Scientist: The target is a DUF1826 domain-containing protein from Vogesella: MSDVVVCDDLAGLPAILQPQVQLLYWQRGLSPAIGSYLAGLAAAGQLGLGMRGQLPPGGQPHLASWPPAAGRDAAAGDLALLADLFGTLLGCPQVGWRIEVLQQAMCPRFHVDRTGMRLVCTWQGAGTEWLAEADADRHYLGTASGGLPDADSGLMRGGRVGRSAAGDVLLLKGSLWQGNAGRGAIHRSPAVACGLPRVMLALDALWGEVN

The starting design is a 63-residue minibinder: MSIEEKIEKVEENLVEKKKRVKPNSKFVYTDELIEKIFKRFLKILLRYSVFDEEEKEIIRKVI

In silico complex, binder last:
Amino acid sequence: MSDVVVCDDLAGLPAILQPQVQLLYWQRGLSPAIGSYLAGLAAAGQLGLGMRGQLPPGGQPHLASWPPAAGRDAAAGDLALLADLFGTLLGCPQVGWRIEVLQQAMCPRFHVDRTGMRLVCTWQGAGTEWLAEADADRHYLGTASGGLPDADSGLMRGGRVGRSAAGDVLLLKGSLWQGNAGRGAIHRSPAVACGLPRVMLALDALWGEVN
Amino acid sequence: MSIEEKIEKVEENLVEKKKRVKPNSKFVYTDELIEKIFKRFLKILLRYSVFDEEEKEIIRKVI
Repeated sequence: MSDVVVCDDLAGLPAILQPQVQLLYWQRGLSPAIGSYLAGLAAAGQLGLGMRGQLPPGGQPHLASWPPAAGRDAAAGDLALLADLFGTLLGCPQVGWRIEVLQQAMCPRFHVDRTGMRLVCTWQGAGTEWLAEADADRHYLGTASGGLPDADSGLMRGGRVGRSAAGDVLLLKGSLWQGNAGRGAIHRSPAVACGLPRVMLALDALWGEVN
Repeated sequence: MSIEEKIEKVEENLVEKKKRVKPNSKFVYTDELIEKIFKRFLKILLRYSVFDEEEKEIIRKVI
């Protein structure tokens, strides 16, 4: 049974809930309107550093907080869709969302998140990179790497790296997912091209008080 | 894969989540919650998928 599932249909997303699956890659592409929105903001000097908030599944972001430009409704709509999907799959009451504008890789080394599950999507630039279990020796994660770069530590078996395209979605199990100790999706941030910041969306489940 | 098989797969994956997920000590995936999740996910499929009208009618009947 594969630890990585690739799908091109959102009906496939629940496969991430299978115990053996660590990463689901949903190939959907990027709406051109979102690309136009980000390009317009960059041209006007209004791209900024990002923003964050919370949404219940089915909720809508507060649109007036988003810099006005053509394509704003498409970007906010995509955030709402992804939060609805993610929060519905997890059954959490709220989804924390972050849009990050990155001039350099945030987490450039392969790692596993100490979380239950995270959704990531790149709206601009290179997408998150990952290793299937067959392409990694998990033994070399963290301190066992000896501080060496990923390519030199023994971690990367055979040099194959999964790469997500802009618009595509990754669901990433972490080590705190129930029954997942010593497992989790092995991933890292890609390098950021000079002169083009990476814009990415990350979603986390917020469980709050559920009584 | 037929739409019926896709719907069945969605439900099977959600039932498996009930068996294995405990996001915190006070949270419980009850049968009621799983059913609500299943139907809500199907509503998302209707709104955002590329299914044809015949397939959408099949989904609507399950909701």

Where does it sit?

Colleague: Its first helix lies against target P14 and L17, its loop reaches target L90, W177 and W207, and its second helix covers target L10, A11 and the helical stretch around D84 and T88. Every structure and outcome here is computed, not measured, with effects judged by comparing predicted interfaces.

Scientist: Binder K17, in the first helix, touches target L17 and L90 and hydrogen-bonds to the backbone of L89 and L90. What does K17->Y do to affinity?

Colleague: It raises predicted affinity, and this variant becomes the baseline. Tyrosine rests on target L17 without those hydrogen bonds, and binder F41 loses target L85. A ring may suit this leucine-rich patch better than a flexible, charged chain.

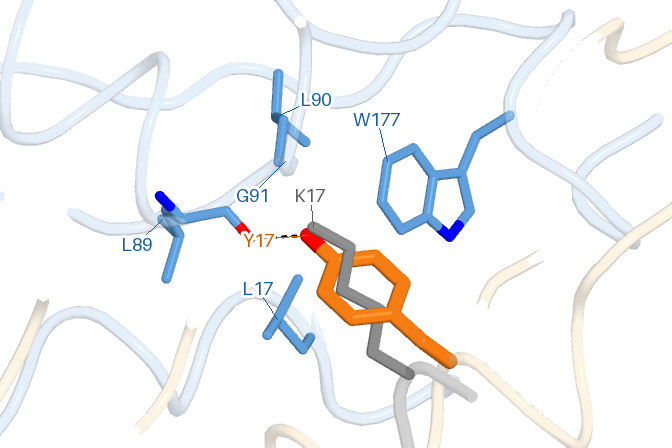
K17->Y beside target L17, L89, L90 and W177, with the old side chain gray, the new one orange and target residues blue. These views use one predicted model apiece and draw its polar contacts as dashes; only those that persist from model to model count as bonds in the text.

Scientist: Binder R40, in the second helix, forms a salt bridge with target D84 and both packs against and hydrogen-bonds to T88. Does R40->M damage binding?

Colleague: It does; predicted binding suffers greatly. Methionine still touches T88 but makes neither polar interaction. That loss probably matters, even though binder R47 and Y48 now engage target D84.

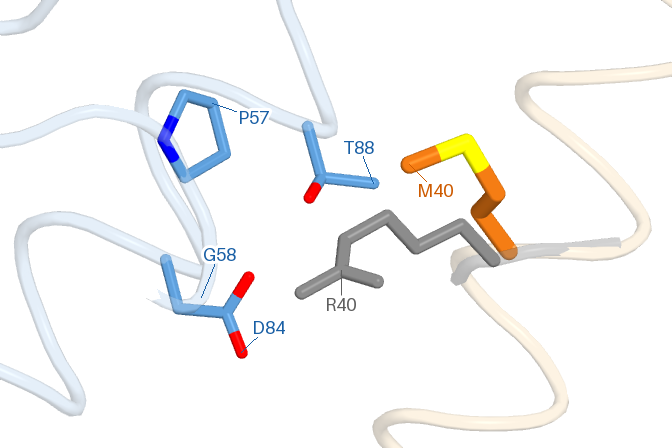
R40->M near target D84 and T88.

Scientist: Binder F27, in the loop, rests on target W207. Is F27->I neutral?

Colleague: No, it's predicted to be detrimental. Isoleucine still meets W207, and binder F41 regains target L85, but a branched side chain may fit tryptophan less well than a flat ring does.

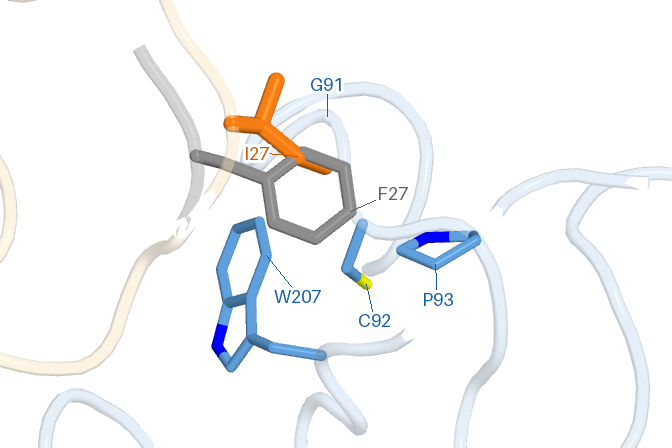
F27->I near target G91, P93 and W207.

Scientist: Binder S25, also in the loop, has no lasting target contact. Claim: S25->Q binds better than the baseline. Agree or disagree?

Colleague: Disagree; it's predicted to bind worse. Glutamine finds no steady partner either, while binder F41 and Y48 gain target L10. The contacts don't explain the decline.

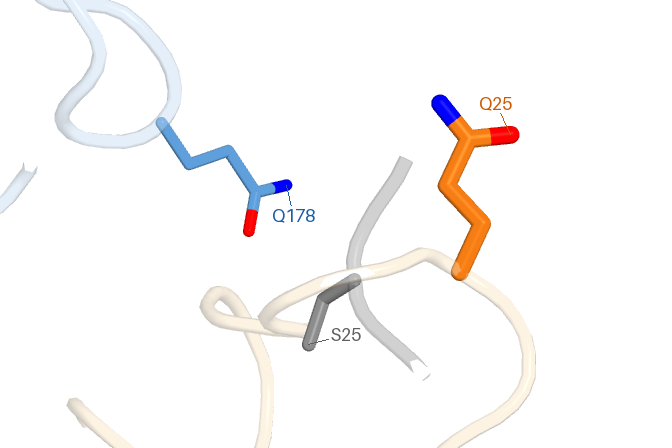
S25->Q near target Q178.

Scientist: Binder F41, in the second helix, sits against target P14. Is F41->H likely to gain or lose affinity?

Colleague: It's expected to lose a great deal. Histidine keeps the P14 contact, but its smaller, more polar ring probably suits these hydrophobic surroundings poorly.

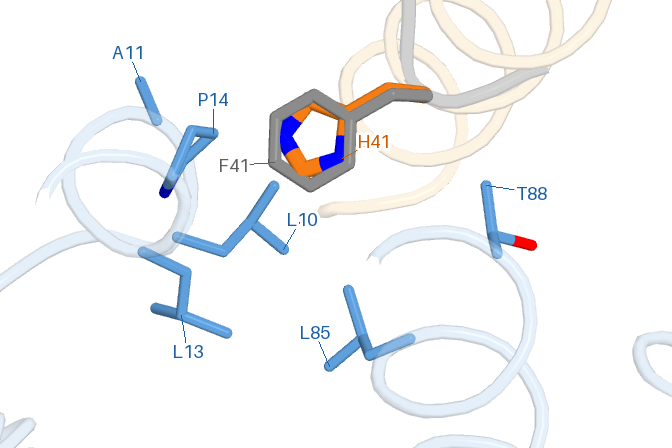
F41->H among target L10, P14, L85 and T88.

Scientist: Binder L14, in the first helix, only grazes target L17 and L89. What does L14->D do to affinity?

Colleague: It sharply reduces predicted affinity, and the binder can't be placed reliably. A charge beside those leucines may be costly, or the binder may need L14 for its own fold.

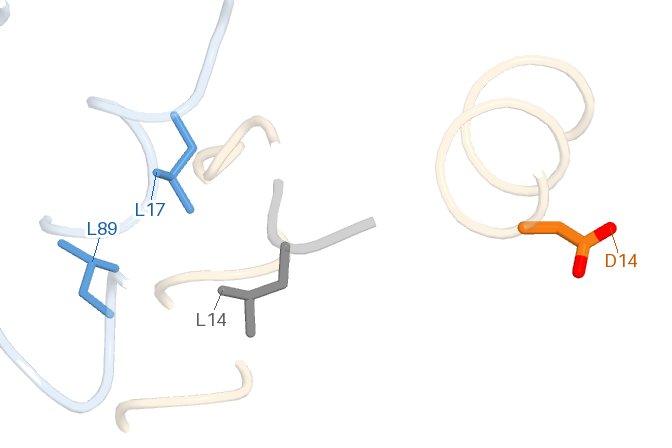
L14->D near target L17 and L89, with the variant laid onto the baseline's pose.

Scientist: Back to binder R40, which holds target D84 and T88. Does R40->L harm binding?

Colleague: Yes, modelled binding suffers badly. Leucine merely brushes T88, and binder I37 loses that residue. Binder R47 again bridges to target D84, apparently without making up for R40.

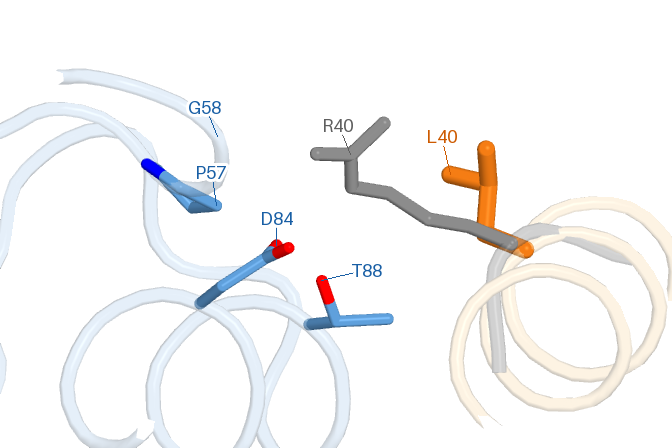
R40->L near target D84 and T88.

Scientist: Binder V10, in the first helix, lies against target A11 and P14. Is V10->P a neutral replacement?

Colleague: No, it's strongly detrimental in the prediction. Proline makes no steady target contact, and the binder takes a different pose. Lacking a backbone amide hydrogen, proline probably disrupts the helix.

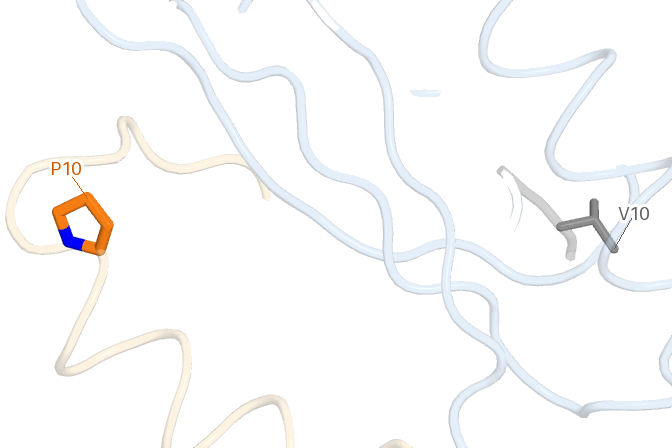
V10->P, with the baseline binder laid onto the variant's pose.

Scientist: Binder R20, in the loop, just reaches target Q178. Would you agree that R20->K beats the baseline?

Colleague: I disagree; computed binding is far worse. Lysine meets target P19, binder E16 gains target Q18, and binder F41 gains target L10 and L85, while binder I37 loses target G91. These shifts don't explain so large a loss from a replacement that keeps the charge.

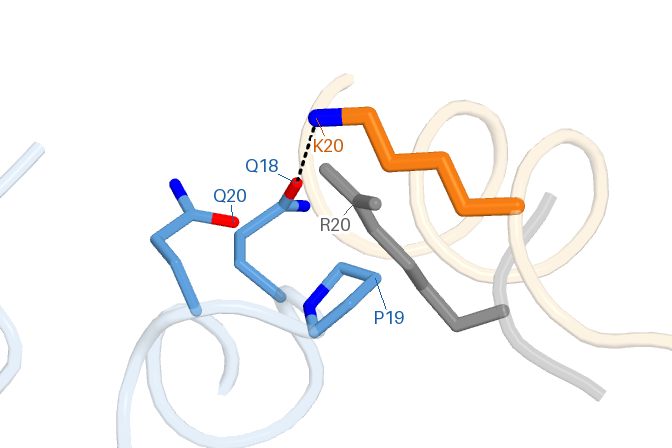
R20->K near target Q18, P19 and Q20, with the baseline binder laid onto the variant's pose.

Scientist: Binder K6, in the first helix, forms a salt bridge with target D9. Should K6->Y gain or lose affinity?

Colleague: Likely neither; predicted affinity holds, and K6 stays. Tyrosine gives up the bridge to lie against target A11 and hydrogen-bond to its backbone. Binder Y17 and R20 gain hydrogen bonds to the target backbone, but binder N13 loses target P14 and Q18. The changes may cancel.

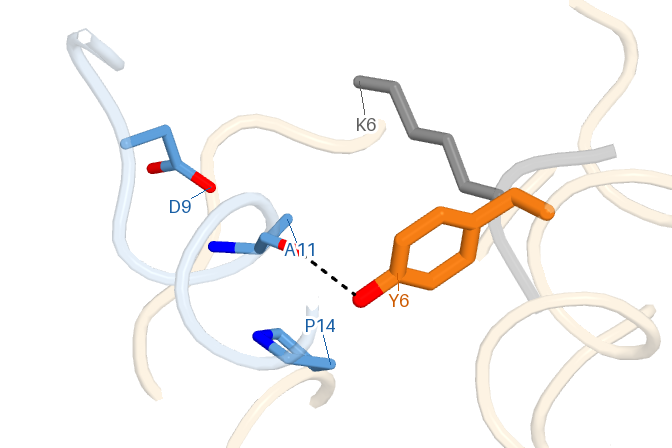
K6->Y near target D9, A11 and P14.

Scientist: Binder Y29, in the loop, hydrogen-bonds to the backbone of target L90. How does Y29->D affect affinity?

Colleague: It reduces predicted affinity greatly. Aspartate has no stable partner, and the pose shifts. The first helix picks up contacts, but binder F27 leaves target W207, and binder I37 leaves target T88 and G91. Tyrosine's reach probably helps anchor the loop.

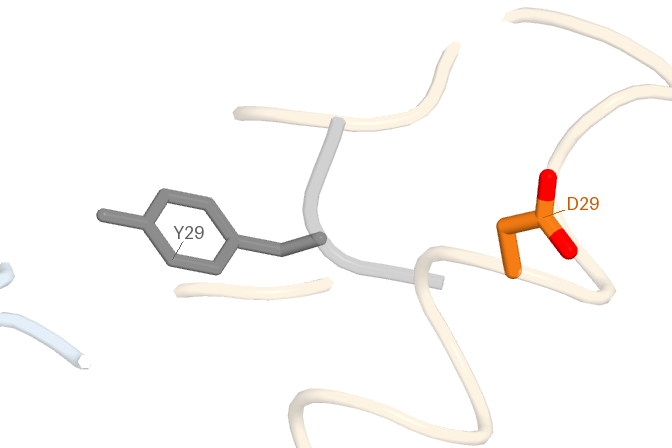
Y29->D, with the baseline binder laid onto the variant's pose.

Scientist: Does R40->Y, replacing the binder's link to target D84 and T88, damage binding?

Colleague: It does, severely, according to the prediction, and no reliable pose emerges. Like methionine and leucine, tyrosine lacks the positive charge that D84 seems to call for here.

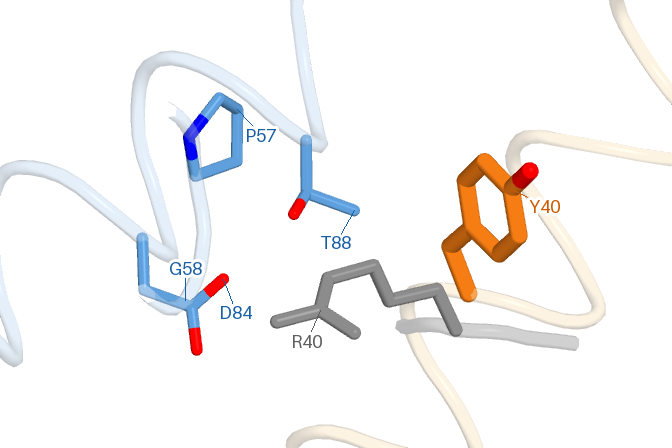
R40->Y near target D84 and T88.

Scientist: Binder V21, in the loop, makes only glancing contact with target Q178. Is V21->Y neutral?

Colleague: Yes, it's predicted to be neutral, so V21 stays. Tyrosine spreads over target W177, Q178 and W207, and the contacts don't reveal why that added packing brings no benefit.

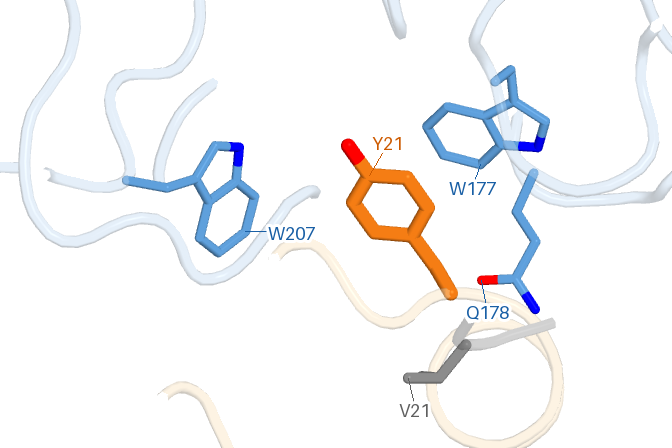
V21->Y near target W177, Q178 and W207.

Scientist: Binder Y17 rests on target L17. Claim: Y17->W is a better binder than the baseline. Agree?

Colleague: Disagree; modelled binding is about equal. Tryptophan keeps target L17 and adds L90 and W177, while binder F41 gains target L85 and binder I37 loses target G91. Tyrosine's ring may already supply the packing that matters.

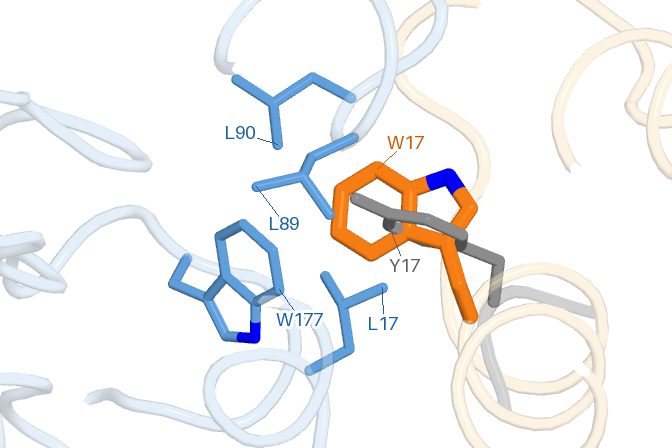
Y17->W near target L17, L89, L90 and W177.

Scientist: Binder L45, in the second helix, covers target L10 and A11. Is L45->E likely to gain or lose affinity?

Colleague: It's expected to lose heavily, and its placement becomes uncertain. Burying a carboxylate against that nonpolar patch is probably unfavorable.

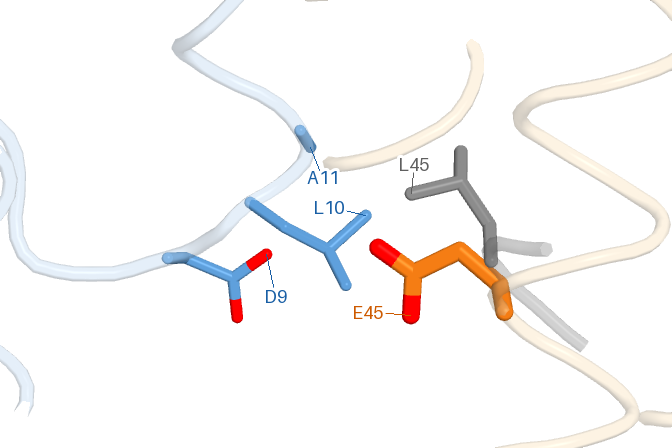
L45->E near target D9, L10 and A11.

Scientist: The baseline still has Y17 against target L17. What does Y17->H do to affinity?

Colleague: It leaves predicted affinity about the same, and Y17 stays. Histidine touches target L17 and W177. Tyrosine, tryptophan and histidine fare alike, suggesting that having a ring matters more here than its size.

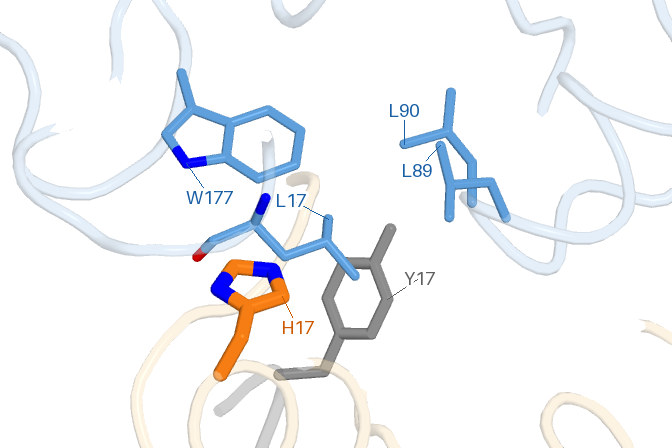
Y17->H near target L17, L89, L90 and W177.

Scientist: Binder I44, in the second helix, presses against target D84, L85 and T88. Does I44->T damage binding?

Colleague: It doesn't; predicted binding improves, making this the new baseline. Threonine keeps L85 and T88 but leaves D84, which binder Y48 now touches and hydrogen-bonds to. Binder E16 gains target L17, and binder I37 loses target T88. A smaller, more polar residue may be a better neighbor for the aspartate and leave room for Y48.

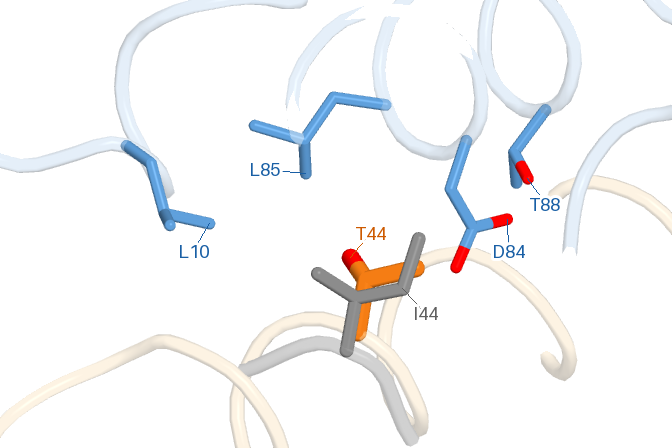
I44->T near target L10, D84, L85 and T88.

Scientist: Which design is best overall?

Colleague: K17->Y + I44->T, which is predicted to bind far better than the start and has a confidently modelled interface. Its sequence is: MSIEEKIEKVEENLVEYKKRVKPNSKFVYTDELIEKIFKRFLKTLLRYSVFDEEEKEIIRKVI

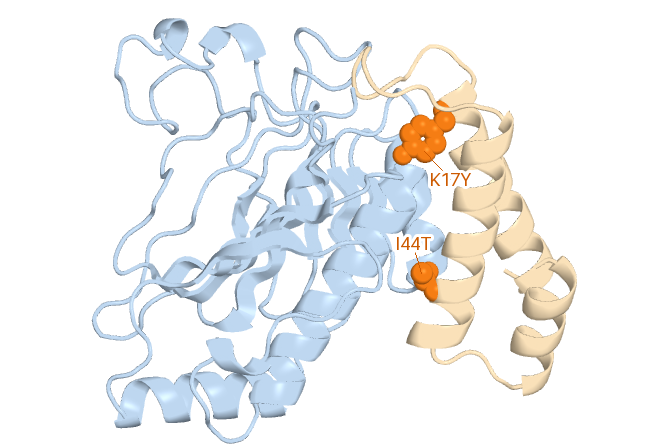
The final complex, with the target pale blue, the binder pale orange and the side chains from K17->Y + I44->T as orange spheres.

Scientist: What does this target want from a binder?

Colleague: The predictions favor hydrophobic packing backed by well-placed polar contacts. On the binder's first helix, that means V10 against target P14, a nonpolar L14, and an aromatic ring at position 17 against target L17. In the loop, they favor F27 on target W207 and Y29 reaching the backbone of target L90. On the second helix, they favor R40 paired with target D84, a small, polar threonine at 44, and hydrophobic F41 and L45 over the patch of target L10, A11 and P14.

They argue against uncharged replacements at binder position 40, acidic residues at 14, 29 or 45, histidine at 41 and proline at 10. Even mild-looking loop replacements such as R20->K and S25->Q can cost predicted affinity, while extra contacts from larger rings at 17 or 21 bring no clear gain.